The target was the regulatory protein RecX from Flavobacterium.

Target sequence: MNMIPQAIDLIVVHLITHNFLNEERFARSFARGKHRFKKWGRFRIESELKSRHISSYNITKALQEIPKEVYWTTFHELAEKHWESIKIQNLQQKRKKFCDFLLRKGYETSLIFEKLNDLEKGITSEW

Starting minibinder: MKKEIKQLRKWIKPFSKEKRDAMLKILDQAEKDGIPLDETIIAVLIEIMEMPKKEKRKNRKNIKKIAKLLEKVMKEQQ

The two are predicted to dock like this:
Amino acid sequence: MNMIPQAIDLIVVHLITHNFLNEERFARSFARGKHRFKKWGRFRIESELKSRHISSYNITKALQEIPKEVYWTTFHELAEKHWESIKIQNLQQKRKKFCDFLLRKGYETSLIFEKLNDLEKGITSEW
Amino acid sequence: MKKEIKQLRKWIKPFSKEKRDAMLKILDQAEKDGIPLDETIIAVLIEIMEMPKKEKRKNRKNIKKIAKLLEKVMKEQQ
């Protein structure tokens, strides 16, 4: 049975109809690709898959595609790079810009705040 | 794999700068990290799905070539 994604694209319909894709493979490839190439966090990946009407079962499978170690490494490198790129001298404004960026990328609030605290103390990851 | 990546670079060339640049990044990373060809093509197709309809219609010929390349790669894996 064909589980229909939102706003069905003719290319996706063709690939699914001819058994080159299915909902699970699409979801897994989406999650891996968005994390790898755009550095998205889990919340944004999940939100985008939900908007495409991907089942919760397949979203869970898709998020498992990203190993915890890879997720941690990607997050810490992105966070450190972004913190250093913000040239605002007002520390409160710098904190807000940092958090807003990582929230838009879809990272967990607790992870962001823990990293922010470390960065303010001059602690960086050794990856 | 290099022949197929070269074909993909050729086929995405007419796309808008924003989408072409995103897809070139995918292809560059795939060569650098040895990402499997089927996974690479799927990532490119996901970017194509996000194109405006007008751009997809304009580039329909090349988009079909990319989709057919995925079909070929997937058949060879069976």
């Amino acid at each position: 049975m064909n589980m229909i994604p939102q706003a069905i694209d003719l290319i996706v319909v063709h690939l699914i109809t001819h058994n080159f894709l299915n909902e699970e493979r699409f979801a897994r490839s989406f999650a891996r690709g968005k994390h790898r190439f755009k550095k998205w966090g889990r919340f944004r990946i999940e939100s985008e898959l939900k908007s495409r009407h991907i089942s919760s079962y397949n979203i869970t499978k898709a998020l498992q595609e990203i190993p915890k170690e890879v997720y941690w490494t990607t997050f810490h490198e992105l966070a450190e790079k972004h913190w250093e790129s913000i040239k605002i001298q007002n520390l409160q404004q710098k904190r807000k810009k940092f958090c807003d960026f990582l929230l838009r990328k879809g990272y967990e609030t607790s992870l962001i705040f823990e990293k922010l605290n470390d960065l303010e103390k001059g602690i960086t990851s050794e990856w | 794999m290099k022949k197929e990546i070269k074909q993909l670079r050729k086929w995405i060339k007419p796309f808008s700068k924003e989408k072409r640049d995103a897809m070139l990044k995918i292809l560059d990373q795939a060569e650098k990290d040895g990402i499997p060809l089927d996974e690479t093509i799927i990532a490119v197709l996901i970017e194509i799905m996000e194109m405006p309809k007008k751009e997809k219609r304009k580039n329909r010929k090349n988009i079909k070539k990319i989709a057919k390349l995925l079909e070929k790669v997937m058949k060879e894996q069976q």

All structures and binding effects here were computed rather than measured, and would need confirming by experiment.

## Candidate 1: M49Q+K56R

In the binder's third helix, M49 lay against target D9, V12 and F26, while K56 in the fourth helix formed a salt bridge with target D9. The pair was expected to reduce affinity, so the starting sequence remained the working design. The complex could not be modelled with confidence, leaving no reliable contacts to explain the result.

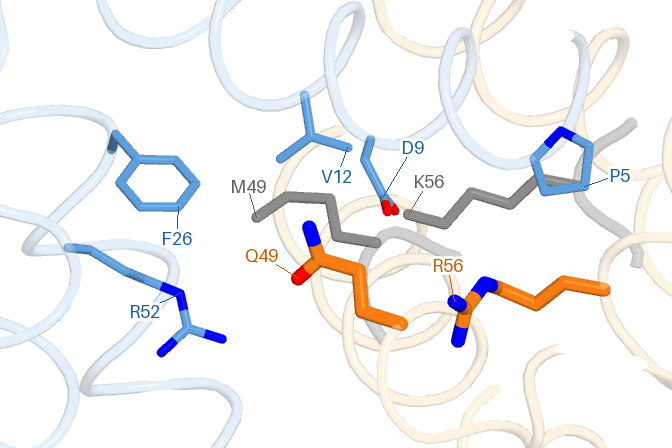
M49Q+K56R near target D9, V12, F26 and R52, with old side chains gray, new ones orange and target residues blue. Here and below, any dashes link polar atoms that lie close in one sampled model; the discussion ignores those that don't recur across predictions.

## Candidate 2: A43W+M49Q

A43, also in helix 3, touched only target F37, and M49 sat against target D9, V12 and F26. This combination was expected to enhance affinity greatly, and it became the working design.

W43 spread across target S29, G33, R36 and F37 and hydrogen bonded to the S29 backbone, while Q49 hydrogen bonded to target R52. Binder D33 also gained a salt bridge with target R36. Since target G33 has no side chain, it plausibly left room for a broad ring that covered surface alanine could not reach. The tryptophan was not tested alone, however.

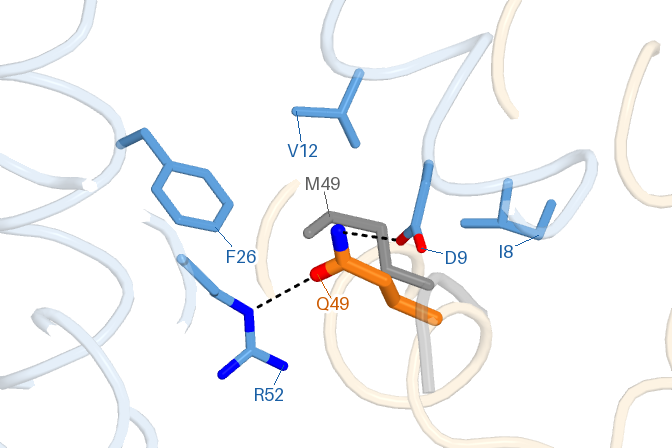
M49Q beside target I8, D9, V12, F26 and R52.

## Candidate 3: K56R+E71V

Both positions lay in helix 4. K56 now rested on target I8, and E71 hydrogen bonded to target H14 and touched L15. Together the substitutions were expected to enhance affinity, and both joined the working design.

R56 lay against target D9, forming a salt bridge and a hydrogen bond to its backbone, and V71 met target F20. Binder K53 and R57 also engaged D9, while Q49 now bonded to the target backbone nearby. Arginine's multiple donors and valine's nonpolar surface could both have helped. Both M49Q and K56R from candidate 1 were now included, so their effects apparently depended on context.

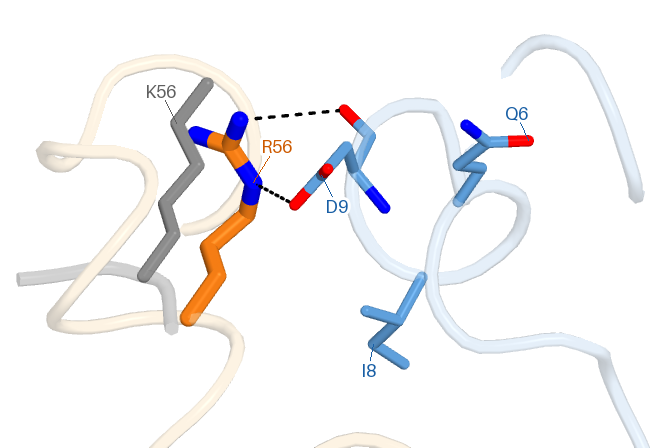
K56R with target Q6, I8 and D9.

## Candidate 4: D33E+A67S

D33 in helix 2 paired with target R36, and A67 in helix 4 sat on target I11. The expected effect was reduced affinity, and neither substitution was kept. E33 preserved the salt bridge, but S67 only grazed I11, and binder I63 and K64 lost touch with target I8 and M3. A hydroxyl may have suited this nonpolar spot poorly, though the longer acid could also have contributed.

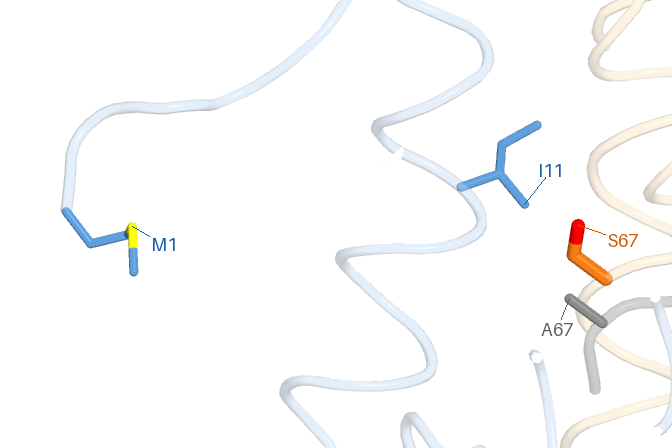
A67S next to target M1 and I11.

## Candidate 5: D33W+E50L

These substitutions replaced two acids: D33, which paired with target R36, and E50 in helix 3, which bridged target K34 and R52. Affinity was expected to fall sharply, and the working design stood. No dependable binding arrangement emerged. Putting hydrophobic groups opposite basic side chains probably sacrificed useful charge pairing, but that was an inference from the earlier structure.

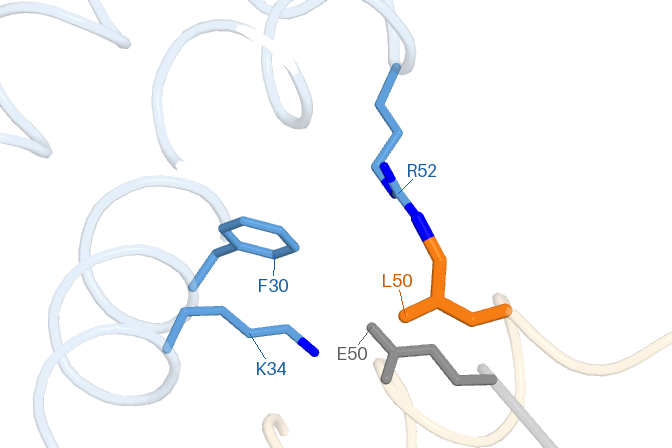
E50L among target F30, K34 and R52.

## Candidate 6: E39R+W43F

E39 in helix 3 touched target S29 and paired with R32. One turn along, W43 covered target S29, R32, G33, R36 and F37. A large reduction in affinity was expected, so the candidate was dropped.

R39 found a hydrogen bond to target S29 and a salt bridge with target E65, but sat close to the like charge of target R28. F43 still reached S29, G33 and F37, but lost both arginines and, lacking an indole NH, the backbone hydrogen bond. Repulsion and reduced coverage were both plausible causes.

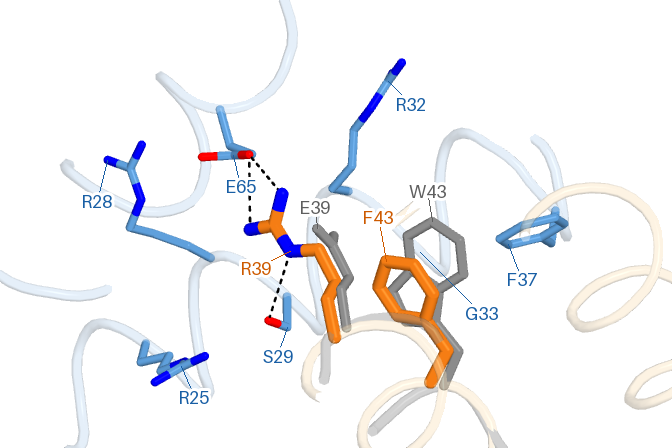
E39R+W43F with target R25, R28, S29, R32, G33, F37 and E65.

## Candidate 7: E39D+R60T

E39 faced target S29 and R32, and R60 in helix 4 leaned on target I8. Affinity was expected to stay about the same, and the working design was retained. D39 formed salt bridges with target R25 and R32 and hydrogen bonded to S29, while T60 still touched I8. Keeping the negative charge and the nonpolar contact seemed sufficient, even with shorter side chains.

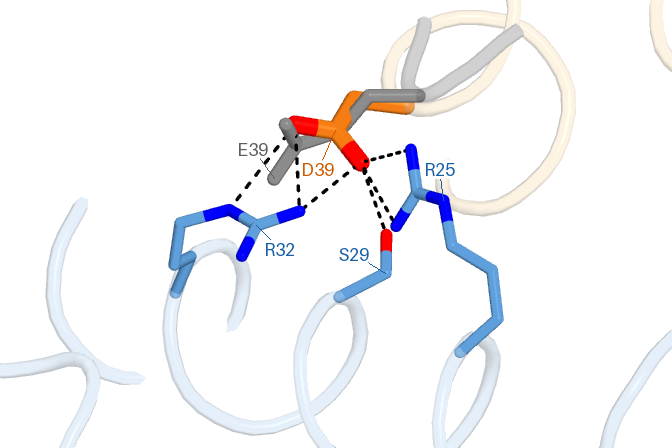
E39D facing target R25, S29 and R32.

## Candidate 8: D38S+R56Y

D38 in helix 3 formed a salt bridge with target R25, and R56 held target D9 by both side chain and backbone. This candidate was expected to reduce affinity and was not carried forward.

S38 hydrogen bonded to R25, and Y56 kept the bond to the D9 backbone while touching target D9 and V13. The binder also shifted on the target. Neutral hydrogen bonds apparently did not make up for the lost charge pairs.

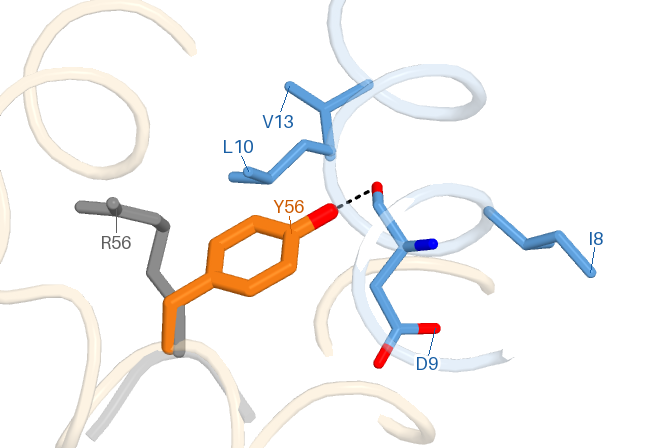
R56Y alongside target I8, D9, L10 and V13.

## Candidate 9: E39V+K68P

E39 contacted target S29 and R32, while K68 in helix 4 touched target M1. The pair was set aside, as it was expected to reduce affinity severely. V39 lost the salt bridge and scarcely reached S29, and P68 made no consistent contact. Proline lacks the backbone NH that a helix needs, so it may have disturbed helix 4, whose contacts with target D9 also thinned.

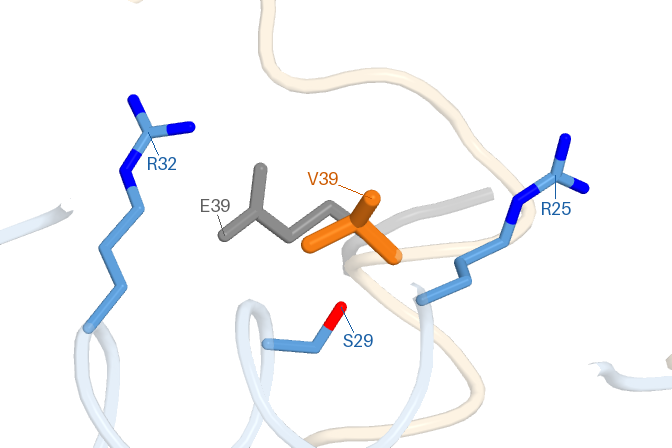
E39V near target R25, S29 and R32.

## Candidate 10: W43Q+R56K

W43 covered the target surface from S29 to F37, and R56 gripped target D9. Reduced affinity was expected, leaving the working design unchanged. Q43 kept the hydrogen bond to the S29 backbone but none of the ring's packing, and K56 had no persistent partner. Binder K53 and R57 also let go of D9. Preserving just a hydrogen bond donor at 43 and a positive charge at 56 appeared insufficient.

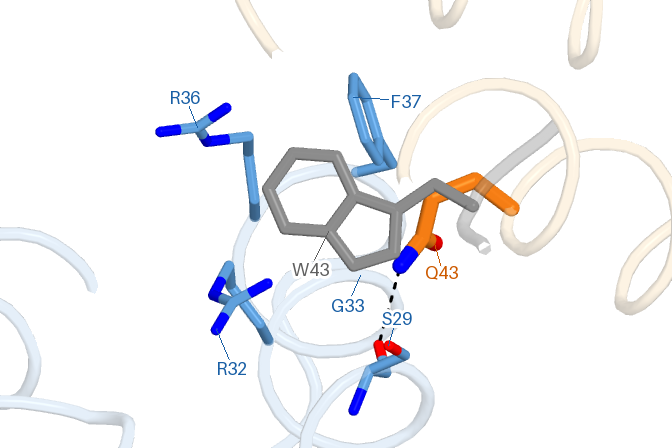
W43Q with target S29, R32, G33, R36 and F37.

## Candidate 11: P36S+E39D

P36, in the loop before helix 3, had no regular contact with the target, whereas E39 met target S29 and R32. Essentially no change in affinity was expected, and the substitutions were not adopted. S36 likewise stayed off the target, and D39 bonded to S29 and paired with R32. As in candidate 7, either acid seemed to serve at position 39.

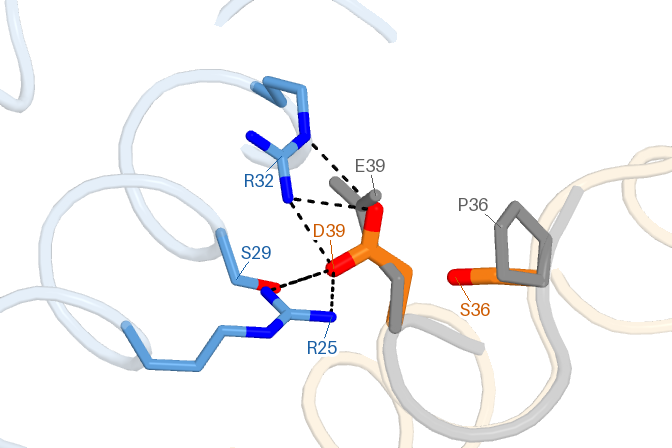
P36S+E39D, shown with target R25, S29 and R32.

## Candidate 12: I42Q+Q49Y

In helix 3, I42 nestled against target L21, R25 and S29. Q49 hydrogen bonded to the backbone of target D9 and I11 and touched L10. These substitutions were expected to reduce affinity greatly and were discarded.

Q42 retained only L21, and Y49 lay on target V12 and V13 without the backbone bonds. An amide probably fitted the isoleucine's site poorly, while tyrosine could not reproduce glutamine's compact pairing of donor and acceptor.

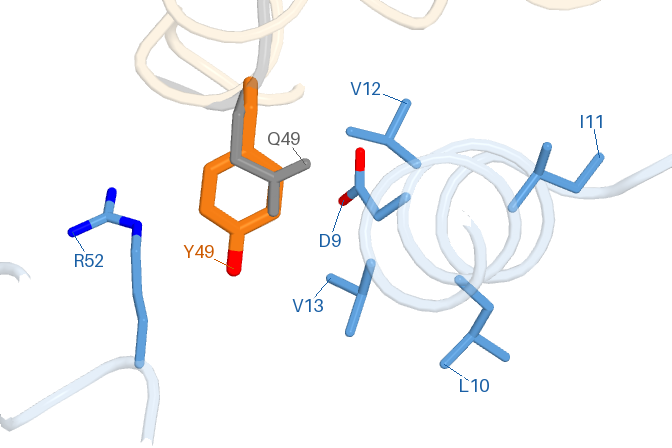
Q49Y beside target D9 through V13 and R52.

## Candidate 13: I46F+R60N

I46 in helix 3 rested on target F26 and F30, and R60 on target I8. The expected loss of affinity was large, so the working design stayed.

F46 touched both phenylalanines and target S29, but the binder moved and its E50 lost the salt bridge with target R52. N60 left I8 and only brushed target D9. The ring may have been too bulky, and asparagine may have lacked the nonpolar surface that arginine and threonine offered I8.

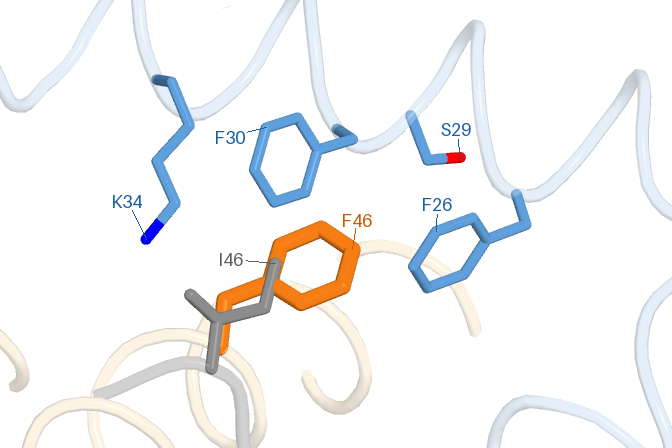
I46F against target F26, S29, F30 and K34.

## Candidate 14: Q49L+A67M

Q49 bonded to the target backbone at D9 and I11, and A67 sat against target I11. Here affinity was expected to drop steeply, and neither substitution was retained.

L49 touched target D9, V12 and V13, and M67 met V12 instead of I11. As with tyrosine at 49, hydrophobic contact replaced backbone hydrogen bonds, apparently a poor trade in this design. Methionine may also have been too long for the alanine's place.

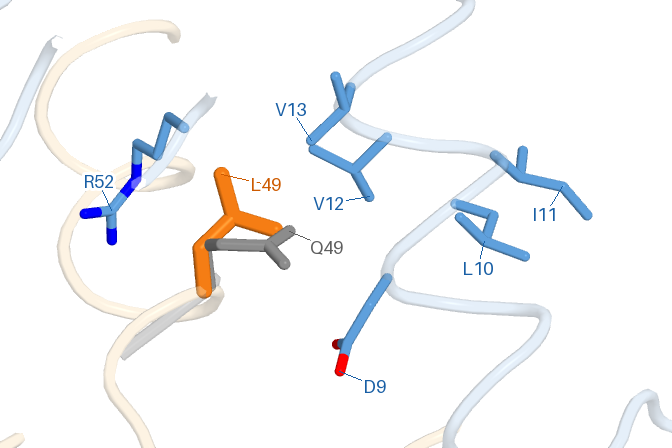
Q49L with target D9 through V13 and R52.

## Candidate 15: E50S+R57K

E50 bridged target K34 and R52, and R57 in helix 4 paired with target D9. This candidate was expected to reduce affinity substantially and went no further. Neither S50 nor K57 held a lasting contact, and binder K53 and R56 no longer lay against D9. Serine lacked glutamate's charge and reach, while lysine may have been less able than arginine to sustain the network around D9.

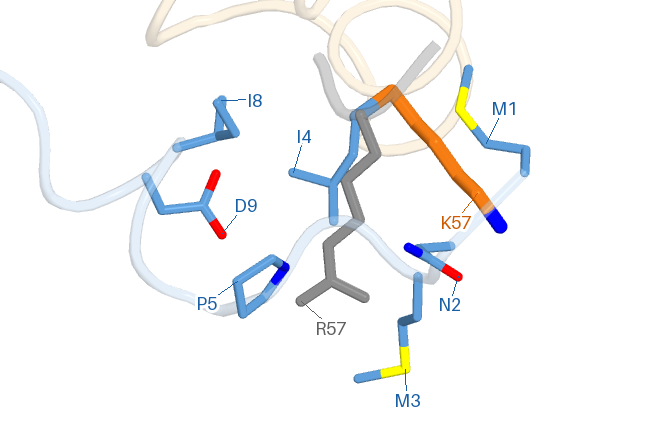
R57K near target M1 through P5, I8 and D9.

## Candidate 16: D33E+I42A

D33 paired with target R36, and I42 filled the space by target L21, R25 and S29. Greatly reduced affinity was expected, so the working design was kept. E33 again preserved the salt bridge, but A42 made only glancing contact with S29 and the binder shifted. Lost packing at 42 was the likelier cause, although D33E was never tested alone.

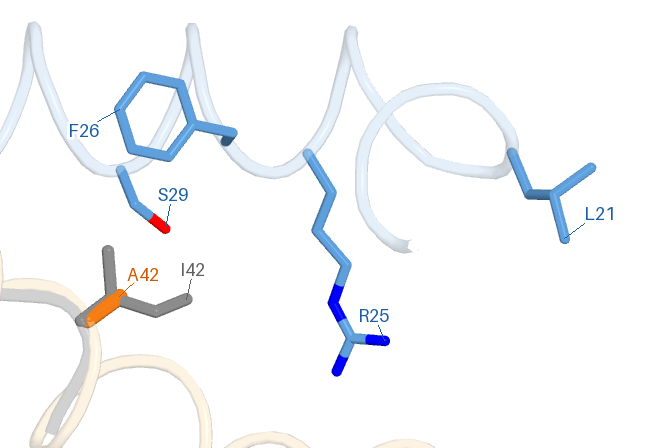
I42A beside target L21, R25, F26 and S29.

## The final design

Candidate 3 was the best overall, carrying A43W+M49Q+K56R+E71V. Its interface was modelled with confidence, and the substitutions together were expected to enhance affinity greatly over the start.

Final sequence: MKKEIKQLRKWIKPFSKEKRDAMLKILDQAEKDGIPLDETIIWVLIEIQEMPKKERRKNRKNIKKIAKLLVKVMKEQQ

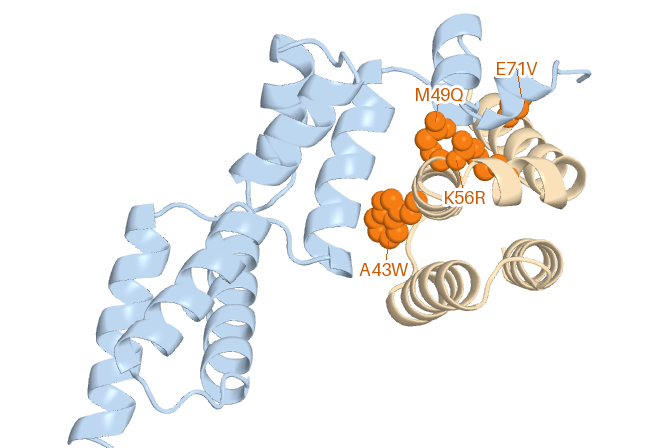
The final complex, with the target pale blue, the binder pale orange and the substituted side chains as orange spheres.

Because substitutions came in pairs, preferences at single positions remained inferences. The predictions favored a nonpolar core on binder helix 3: tryptophan at 43 over target G33 and F37, isoleucine at 42 against target L21, R25 and S29, and isoleucine at 46 on target F26 and F30. Around it they favored binder acids at 33, 38, 39 and 50, facing target R36, R25, R32 and the K34/R52 pair respectively. Aspartate or glutamate served at 39.

Near target D9, the predictions favored binder glutamine at 49 to bond with the backbone, and arginines at 56 and 57. Further along helix 4, alanine at 67 and valine at 71 suited target I11 and F20. They argued against neutralizing or reversing the acids, shrinking the core residues, enlarging 46, making 49 hydrophobic once its backbone bonds had formed, or placing proline within helix 4.